# Replacements in a nanobody against a pilus formation protein

The target was the pilus formation protein N-terminal domain-containing protein from Burkholderiales.

Target sequence: MLAFGAPAGAQVGVRNFPSDALRATMVVVQPPEIRMDGRTMRLSPGARIFGTTNTVVLSASLVGQELTVNFVADGLGHAHQVWILTPAEAAEKRPRAGDQRNWRTSADGAN

Starting nanobody (VHH) binder, numbered sequentially rather than by an antibody scheme: QVQLQESGGGLVQPGGSLRLSCAASGTGFSYLLMGWYRQAPGKERELVASISSSGKTYYAESVEGRFTISRDNVKNTLYLQMNSLKPEDTAMYYCRDIIGGSWGQGTQVTVSS

All structures and binding effects described here were predicted by computation, not measured.

## Candidate 1: T27S, Y31R, L32Y and L33A

These replacements lay in the binder's CDR1 loop. Tyr31 rested against target Trp103, Leu33 grazed target Ala73, Asp74 and Gly77, and Thr27 and Leu32 had no consistent partner.

The variant was predicted to bind less tightly than the starting design, which remained the baseline, the best design so far. It could not be placed reliably on the target. Losing aromatic packing may have hurt, but no replacement was isolated.

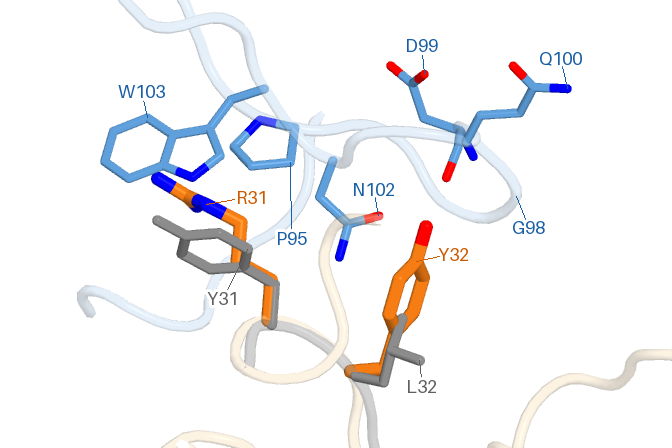
Y31R and L32Y overlaid on the baseline pose near target Pro95 and Trp103, with old side chains gray, new ones orange and target residues blue. Throughout, dashed lines are the polar contacts of just the one model drawn; the discussion ignores those that don't recur across predictions.

## Candidate 2: S50E

Binder Ser50, in CDR2, formed a hydrogen bond to the backbone of target Gly75.

With S50E, binding was expected to fall sharply, and the baseline stood. No dependable pose emerged. Glutamate was probably too long for the space, and its charge may have been unwelcome near target Asp74.

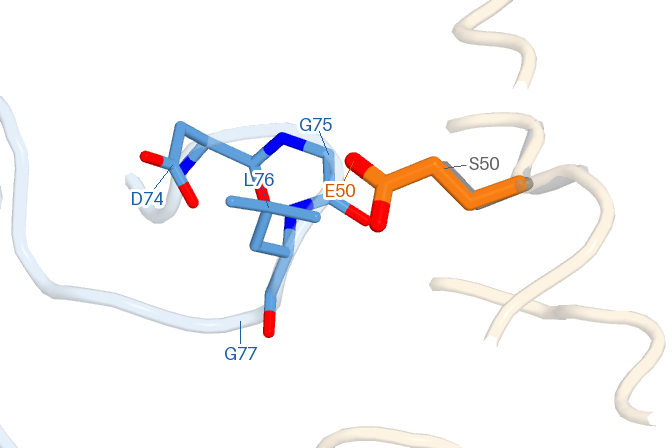
S50E overlaid on the baseline pose near target Asp74 and Gly75.

## Candidate 3: Y31F, Y58I, I99V and G100N

Binder Tyr31 contacted target Trp103, and Tyr58 in CDR2 covered target Gly75 and Leu76. In CDR3, Ile99 nestled against target Met41, Gly77 and Ala97, while the Gly100 backbone hydrogen-bonded to target Arg39.

Predicted affinity was far below the baseline's, and the set was dropped. With several contacts altered and no trustworthy pose, the cause stayed unresolved.

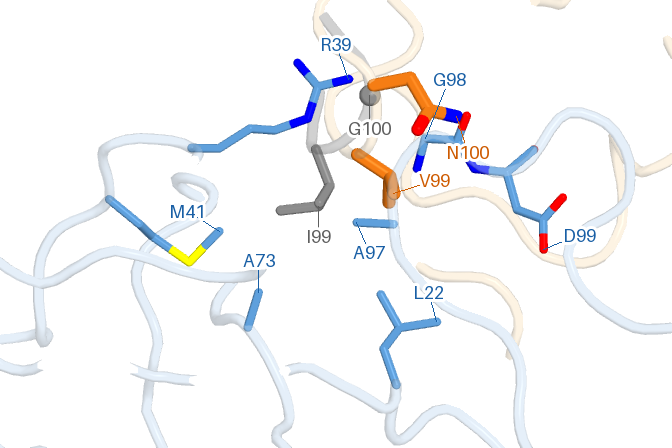
I99V and G100N overlaid on the baseline pose near target Arg39, Met41 and Ala97.

## Candidate 4: L33G

This replacement removed the side chain of binder Leu33, which lightly touched target Ala73, Asp74 and Gly77.

L33G severely undermined the modelled interaction and was discarded. The binder's placement became uncertain. Leucine may have filled space or steadied CDR1 more than its light contacts suggested.

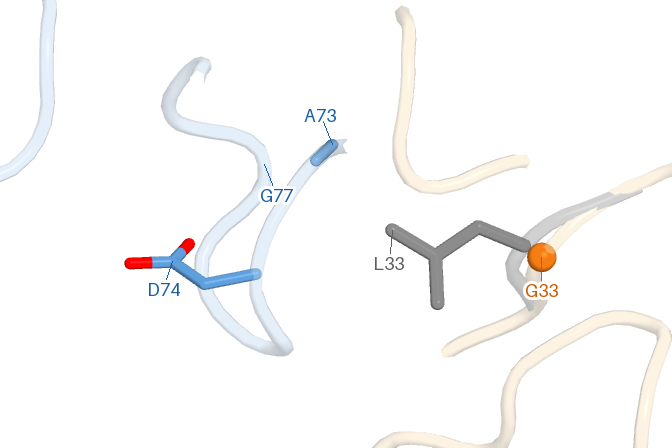
L33G overlaid on the baseline pose near target Ala73, Asp74 and Gly77.

## Candidate 5: S53R

Binder Ser53, in CDR2, made only glancing contact with target Asp20.

The S53R complex was predicted to be tighter, and this variant became the baseline. Arg53 lay against target Ser19 and hydrogen-bonded to its backbone, while the backbones of binder Arg53 and Ser54 bonded to target Asp20. The gain plausibly came from this hydrogen-bond network, since no salt bridge to Asp20 appeared.

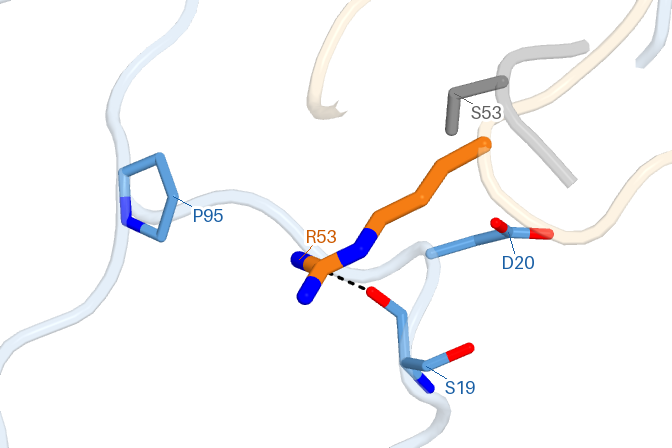
S53R with target Ser19, Asp20 and Pro95.

## Candidate 6: Y31F, S52N, I99L and G100L

In the new baseline, binder Tyr31 leaned on target Pro95, and Ser52 hydrogen-bonded to target Asp20. Binder Ile99 contacted target Met41, Ala73, Gly77 and Ala97, and Gly100 kept its backbone bond to target Arg39.

With these replacements, binding was expected to increase, and all four were carried forward. The binder shifted: Leu100 lay against target Arg39 and Ala97, Leu32 reached target Leu22, and Leu33 met target Gly75. Leu99 retained packing only with target Ala97, Phe31 had no steady partner, and binder positions 52 and 54 lost their hydrogen bonds to target Asp20. New nonpolar packing may have outweighed those losses, though no single replacement could be credited.

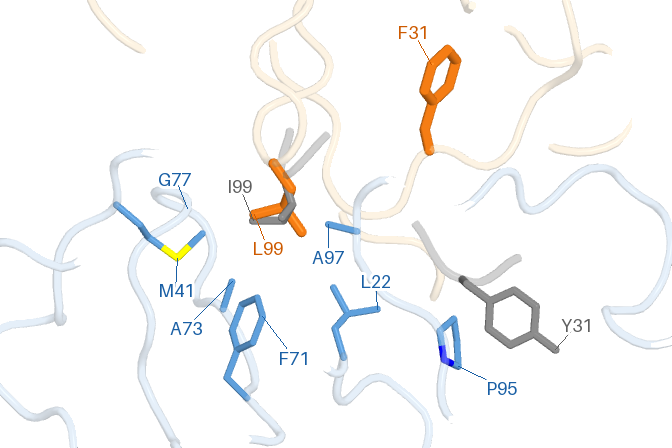
I99L and Y31F with target Met41, Ala73, Pro95 and Ala97.

## Candidate 7: L33I

Binder Leu33, now resting on target Gly75, was exchanged for its isomer.

The variant's computed affinity was much lower than the baseline's, so leucine stayed. No convincing pose was found. Isoleucine is similarly hydrophobic but branches nearer the backbone, which suggested that shape mattered here.

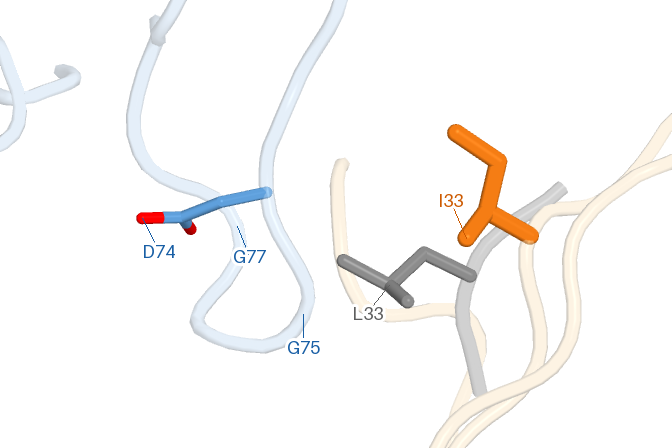
L33I with target Asp74, Gly75 and Gly77.

## Candidate 8: Y58D

The ring of binder Tyr58 lay against target Leu76.

Owing to Y58D, the predicted interaction was greatly weakened, and the baseline was kept. The pose was unresolved. A short, charged aspartate was probably a poor cover for leucine, because burying a carboxylate strips it of water.

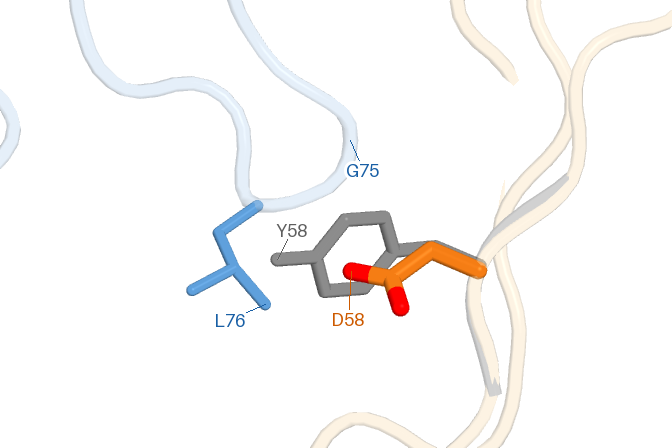
Y58D overlaid on the baseline pose near target Gly75 and Leu76.

## Candidate 9: Y58H

Binder Tyr58, the partner of target Leu76, was next replaced by histidine.

The variant was predicted to bind about as tightly as the baseline and was not adopted. His58 still contacted target Leu76, although the binder moved. A smaller flat ring apparently sufficed, without tyrosine's hydroxyl.

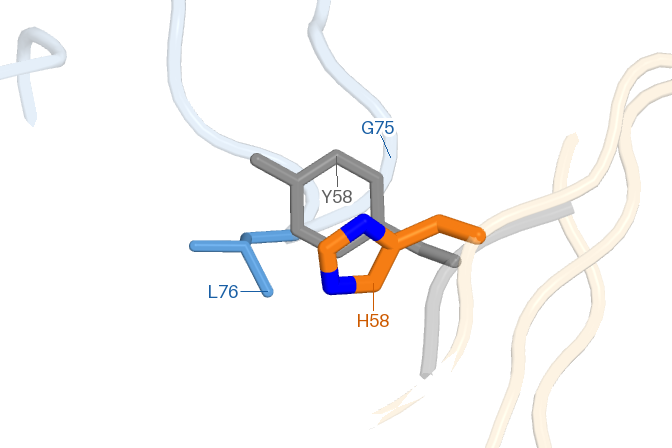
Y58H with target Gly75 and Leu76.

## Candidate 10: R53V

In the baseline pose, binder Arg53 sat near target Arg101, another positive charge.

Once valine took its place, binding was expected to drop steeply, so arginine remained. No reliable pose resulted, and the baseline contacts did not explain the loss. A branched, nonpolar side chain may have suited these polar surroundings poorly.

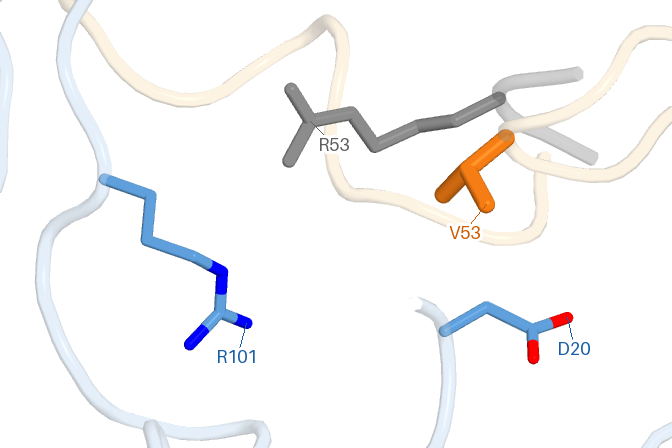
R53V overlaid on the baseline pose near target Asp20 and Arg101.

## Candidate 11: R53S, Y58F, L99I and L100G

Binder Arg53 lay near target Arg101, and Tyr58 against target Leu76. Binder Leu99 and Leu100 both contacted target Ala97, with Leu100 also reaching target Arg39.

Predicted affinity was lower than the baseline's, and nothing was retained. In a shifted pose, Ser53 brushed target Asp20, Phe58 held target Leu76, and Gly100 regained its backbone bond to target Arg39. Ile99 touched target Leu22, Met41, Phe71, Ala73, Gly77 and Ala97, but binder Leu32 and Leu33 lost their packing. Broader contact at one position apparently failed to offset losses elsewhere.

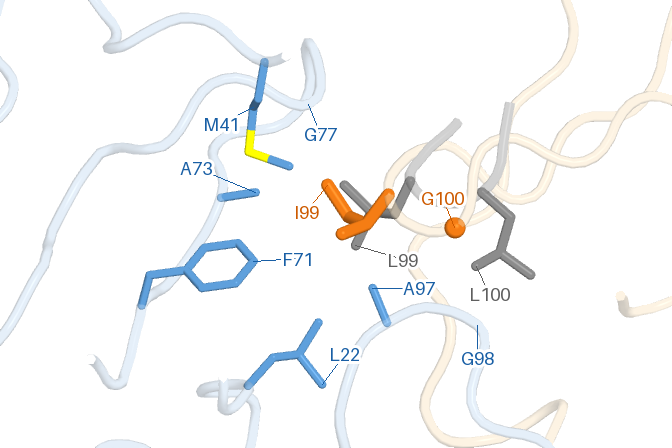
L99I and L100G with target Leu22, Met41, Phe71 and Ala97.

## Candidate 12: L33E

Glutamate replaced binder Leu33, which sat against target Gly75.

The modelled interaction was badly undermined by L33E, and the baseline stood. The complex had no well-defined arrangement. A likely cause was the exchange of nonpolar packing for a negative charge near target Asp74.

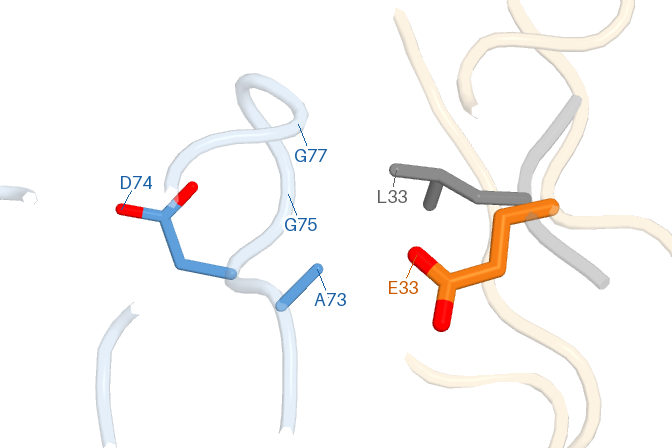
L33E overlaid on the baseline pose near target Asp74 and Gly75.

## Candidate 13: L33F, S50R, Y58F and L99P

Binder Leu33 and Ser50 engaged target Gly75, through packing and a hydrogen bond respectively. Binder Tyr58 met target Leu76, and Leu99 met target Ala97.

This variant was predicted to bind far less tightly and was set aside. Its pose was uncertain. Crowding around target Gly75 or a proline-distorted CDR3 could have been responsible, but the effects were inseparable.

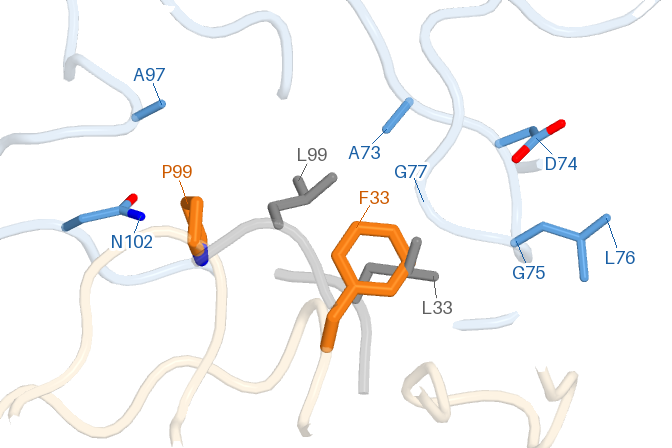
L99P and L33F with target Ala73, Gly75 and Ala97.

## Candidate 14: Y58G

This replacement removed the binder's Tyr58 side chain from beside target Leu76.

With glycine there, binding was expected to decrease greatly, so tyrosine was kept. No credible pose remained. Together with the aspartate and histidine results, this suggested that target Leu76 needed a ring-sized cover.

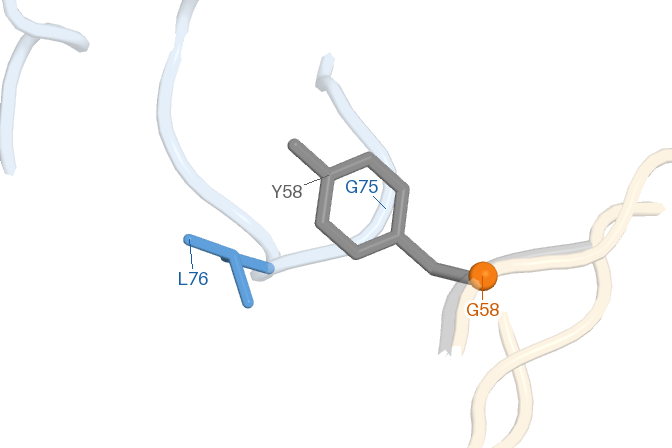
Y58G overlaid on the baseline pose near target Gly75 and Leu76.

## Candidate 15: S30Q, L32W, L33N and L99W

Binder Ser30 skimmed target Asp99 and Arg101, while Leu32 pressed against target Leu22, Ala97 and Arg101. Binder Leu33 and Leu99 contacted target Gly75 and Ala97, respectively.

Computed affinity was far below the baseline's, and the set was rejected. The binder found no dependable placement. Two tryptophans may have overfilled the interface, although losing Leu33 could have been enough.

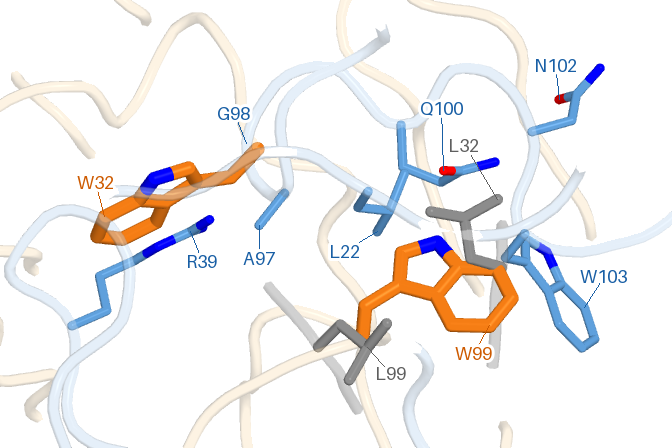
L99W and L32W with target Leu22, Arg39, Ala97 and Trp103.

## Candidate 16: F29T

Binder Phe29, in CDR1, made marginal contact with target Arg101 and Trp103.

F29T left the predicted interaction essentially undisturbed and was not carried forward. Thr29 only brushed the target loop from Ala97 to Arg101, so neither side chain seemed to contribute much.

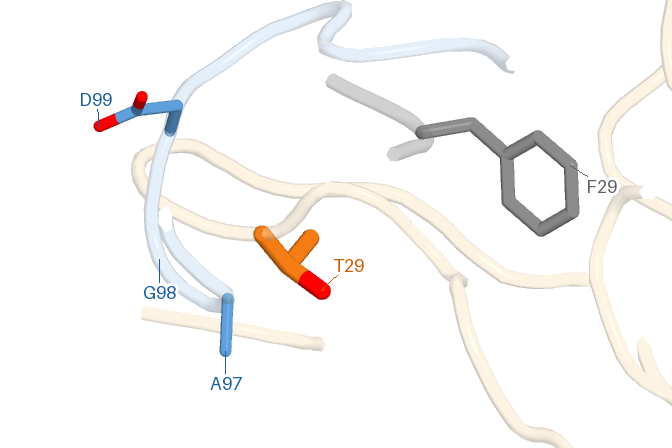
F29T near target Ala97, Gly98 and Asp99, with the baseline binder overlaid on the new pose.

## Candidate 17: L99G

Binder Leu99, in CDR3, rested on target Ala97.

The L99G complex was predicted to be much looser, and the baseline stayed. Its geometry could not be established. Glycine probably left a nonpolar surface uncovered and made CDR3 more flexible.

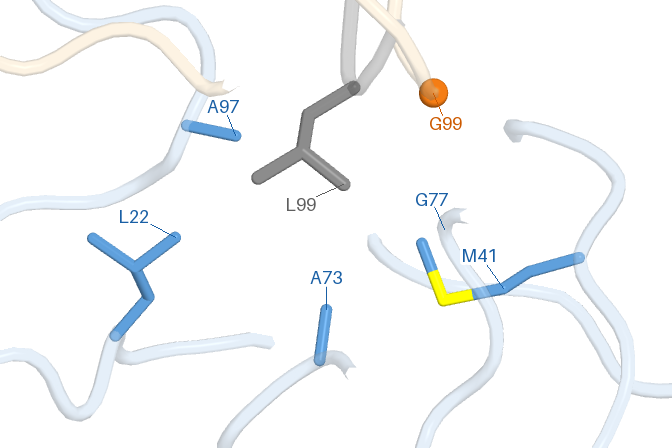
L99G overlaid on the baseline pose near target Met41, Ala73 and Ala97.

## Candidate 18: L99I

Binder Leu99, against target Ala97, was returned to the starting isoleucine.

With L99I alone, binding was expected to fall far below the baseline, so leucine remained. Ile99 still contacted target Ala97, while binder Arg53 gained target Asp108 and Leu100 gained target Gly98. These contacts did not explain the loss. Isoleucine had been accommodated in designs with Gly100, so its fit may have depended on its neighbours.

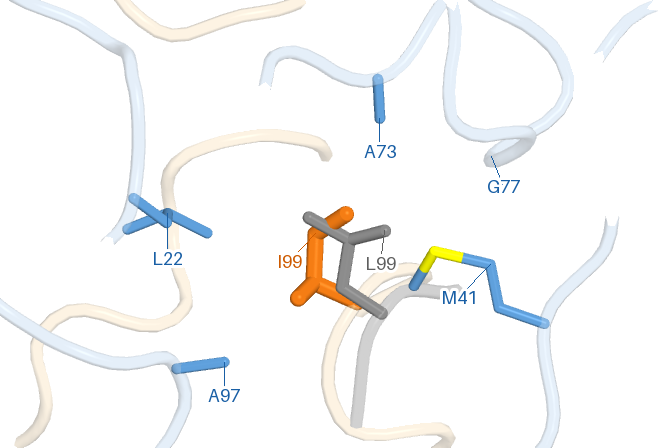
L99I with target Leu22, Met41, Ala73 and Ala97.

## Candidate 19: L32G

Binder Leu32, in CDR1, lay against target Leu22, Ala97 and Arg101.

Predicted affinity for the L32G variant was far higher, and it became the baseline. Gly32 only grazed target Leu22 and Ala97, but binder Thr27 now contacted target Gln100. Binder Phe31 settled on target Pro95 and formed a backbone-to-backbone hydrogen bond with target Asp99. Removing bulk, or freeing the backbone, probably let CDR1 fit the target loop more closely.

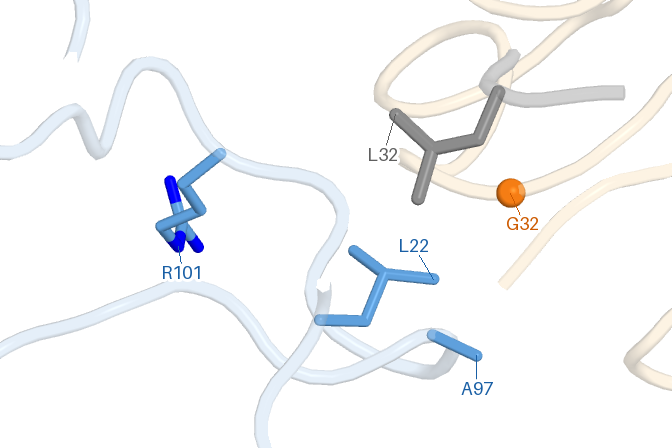
L32G with target Leu22, Ala97 and Arg101.

## The final design and what the target favored

Candidate 19 was the best overall, carrying Y31F, L32G, S52N, S53R, I99L and G100L. It was predicted to bind far better than the starting design, with a confidently modelled interface.

Final sequence: QVQLQESGGGLVQPGGSLRLSCAASGTGFSFGLMGWYRQAPGKERELVASINRSGKTYYAESVEGRFTISRDNVKNTLYLQMNSLKPEDTAMYYCRDILLGSWGQGTQVTVSS

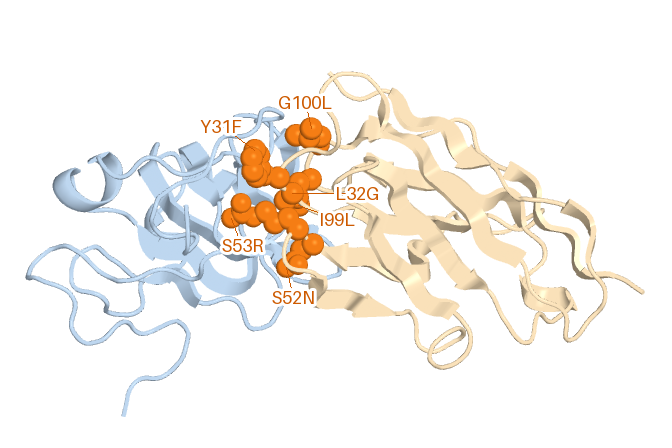
The whole final complex, with the target pale blue, the binder pale orange and side chains that differ from the start as orange spheres.

The predictions favored a close fit around target Gly75 and Leu76. On the binder, this meant leucine at 33, a small hydrogen-bonding serine at 50, and a ring at 58, either tyrosine or histidine. Framework Leu47 also contacted target Leu76 but was never varied.

In CDR3, they favored Leu99 against target Ala73, Gly77 and Ala97, accompanied by Leu100 against target Arg39, Ala97 and Gly98. In CDR2, they favored Arg53, which ended in a salt bridge with target Asp108, while Asn52 hydrogen-bonded to target Asp20. Neither Leu100 nor Asn52 was tested alone.

In CDR1, they favored glycine at 32. With it, binder Phe31 lay among target Pro95, Asp99, Arg101 and Trp103, and binder Thr27 and Ser30 hydrogen-bonded to target Gln100 and the Ala97 backbone, respectively.

The predictions disfavored acidic side chains at binder positions 33, 50 and 58, glycine at 33, 58 and 99, and valine at 53. Even exchanging leucine for isoleucine at 33 or 99 carried a large predicted cost, so side-chain shape appeared to matter alongside hydrophobicity.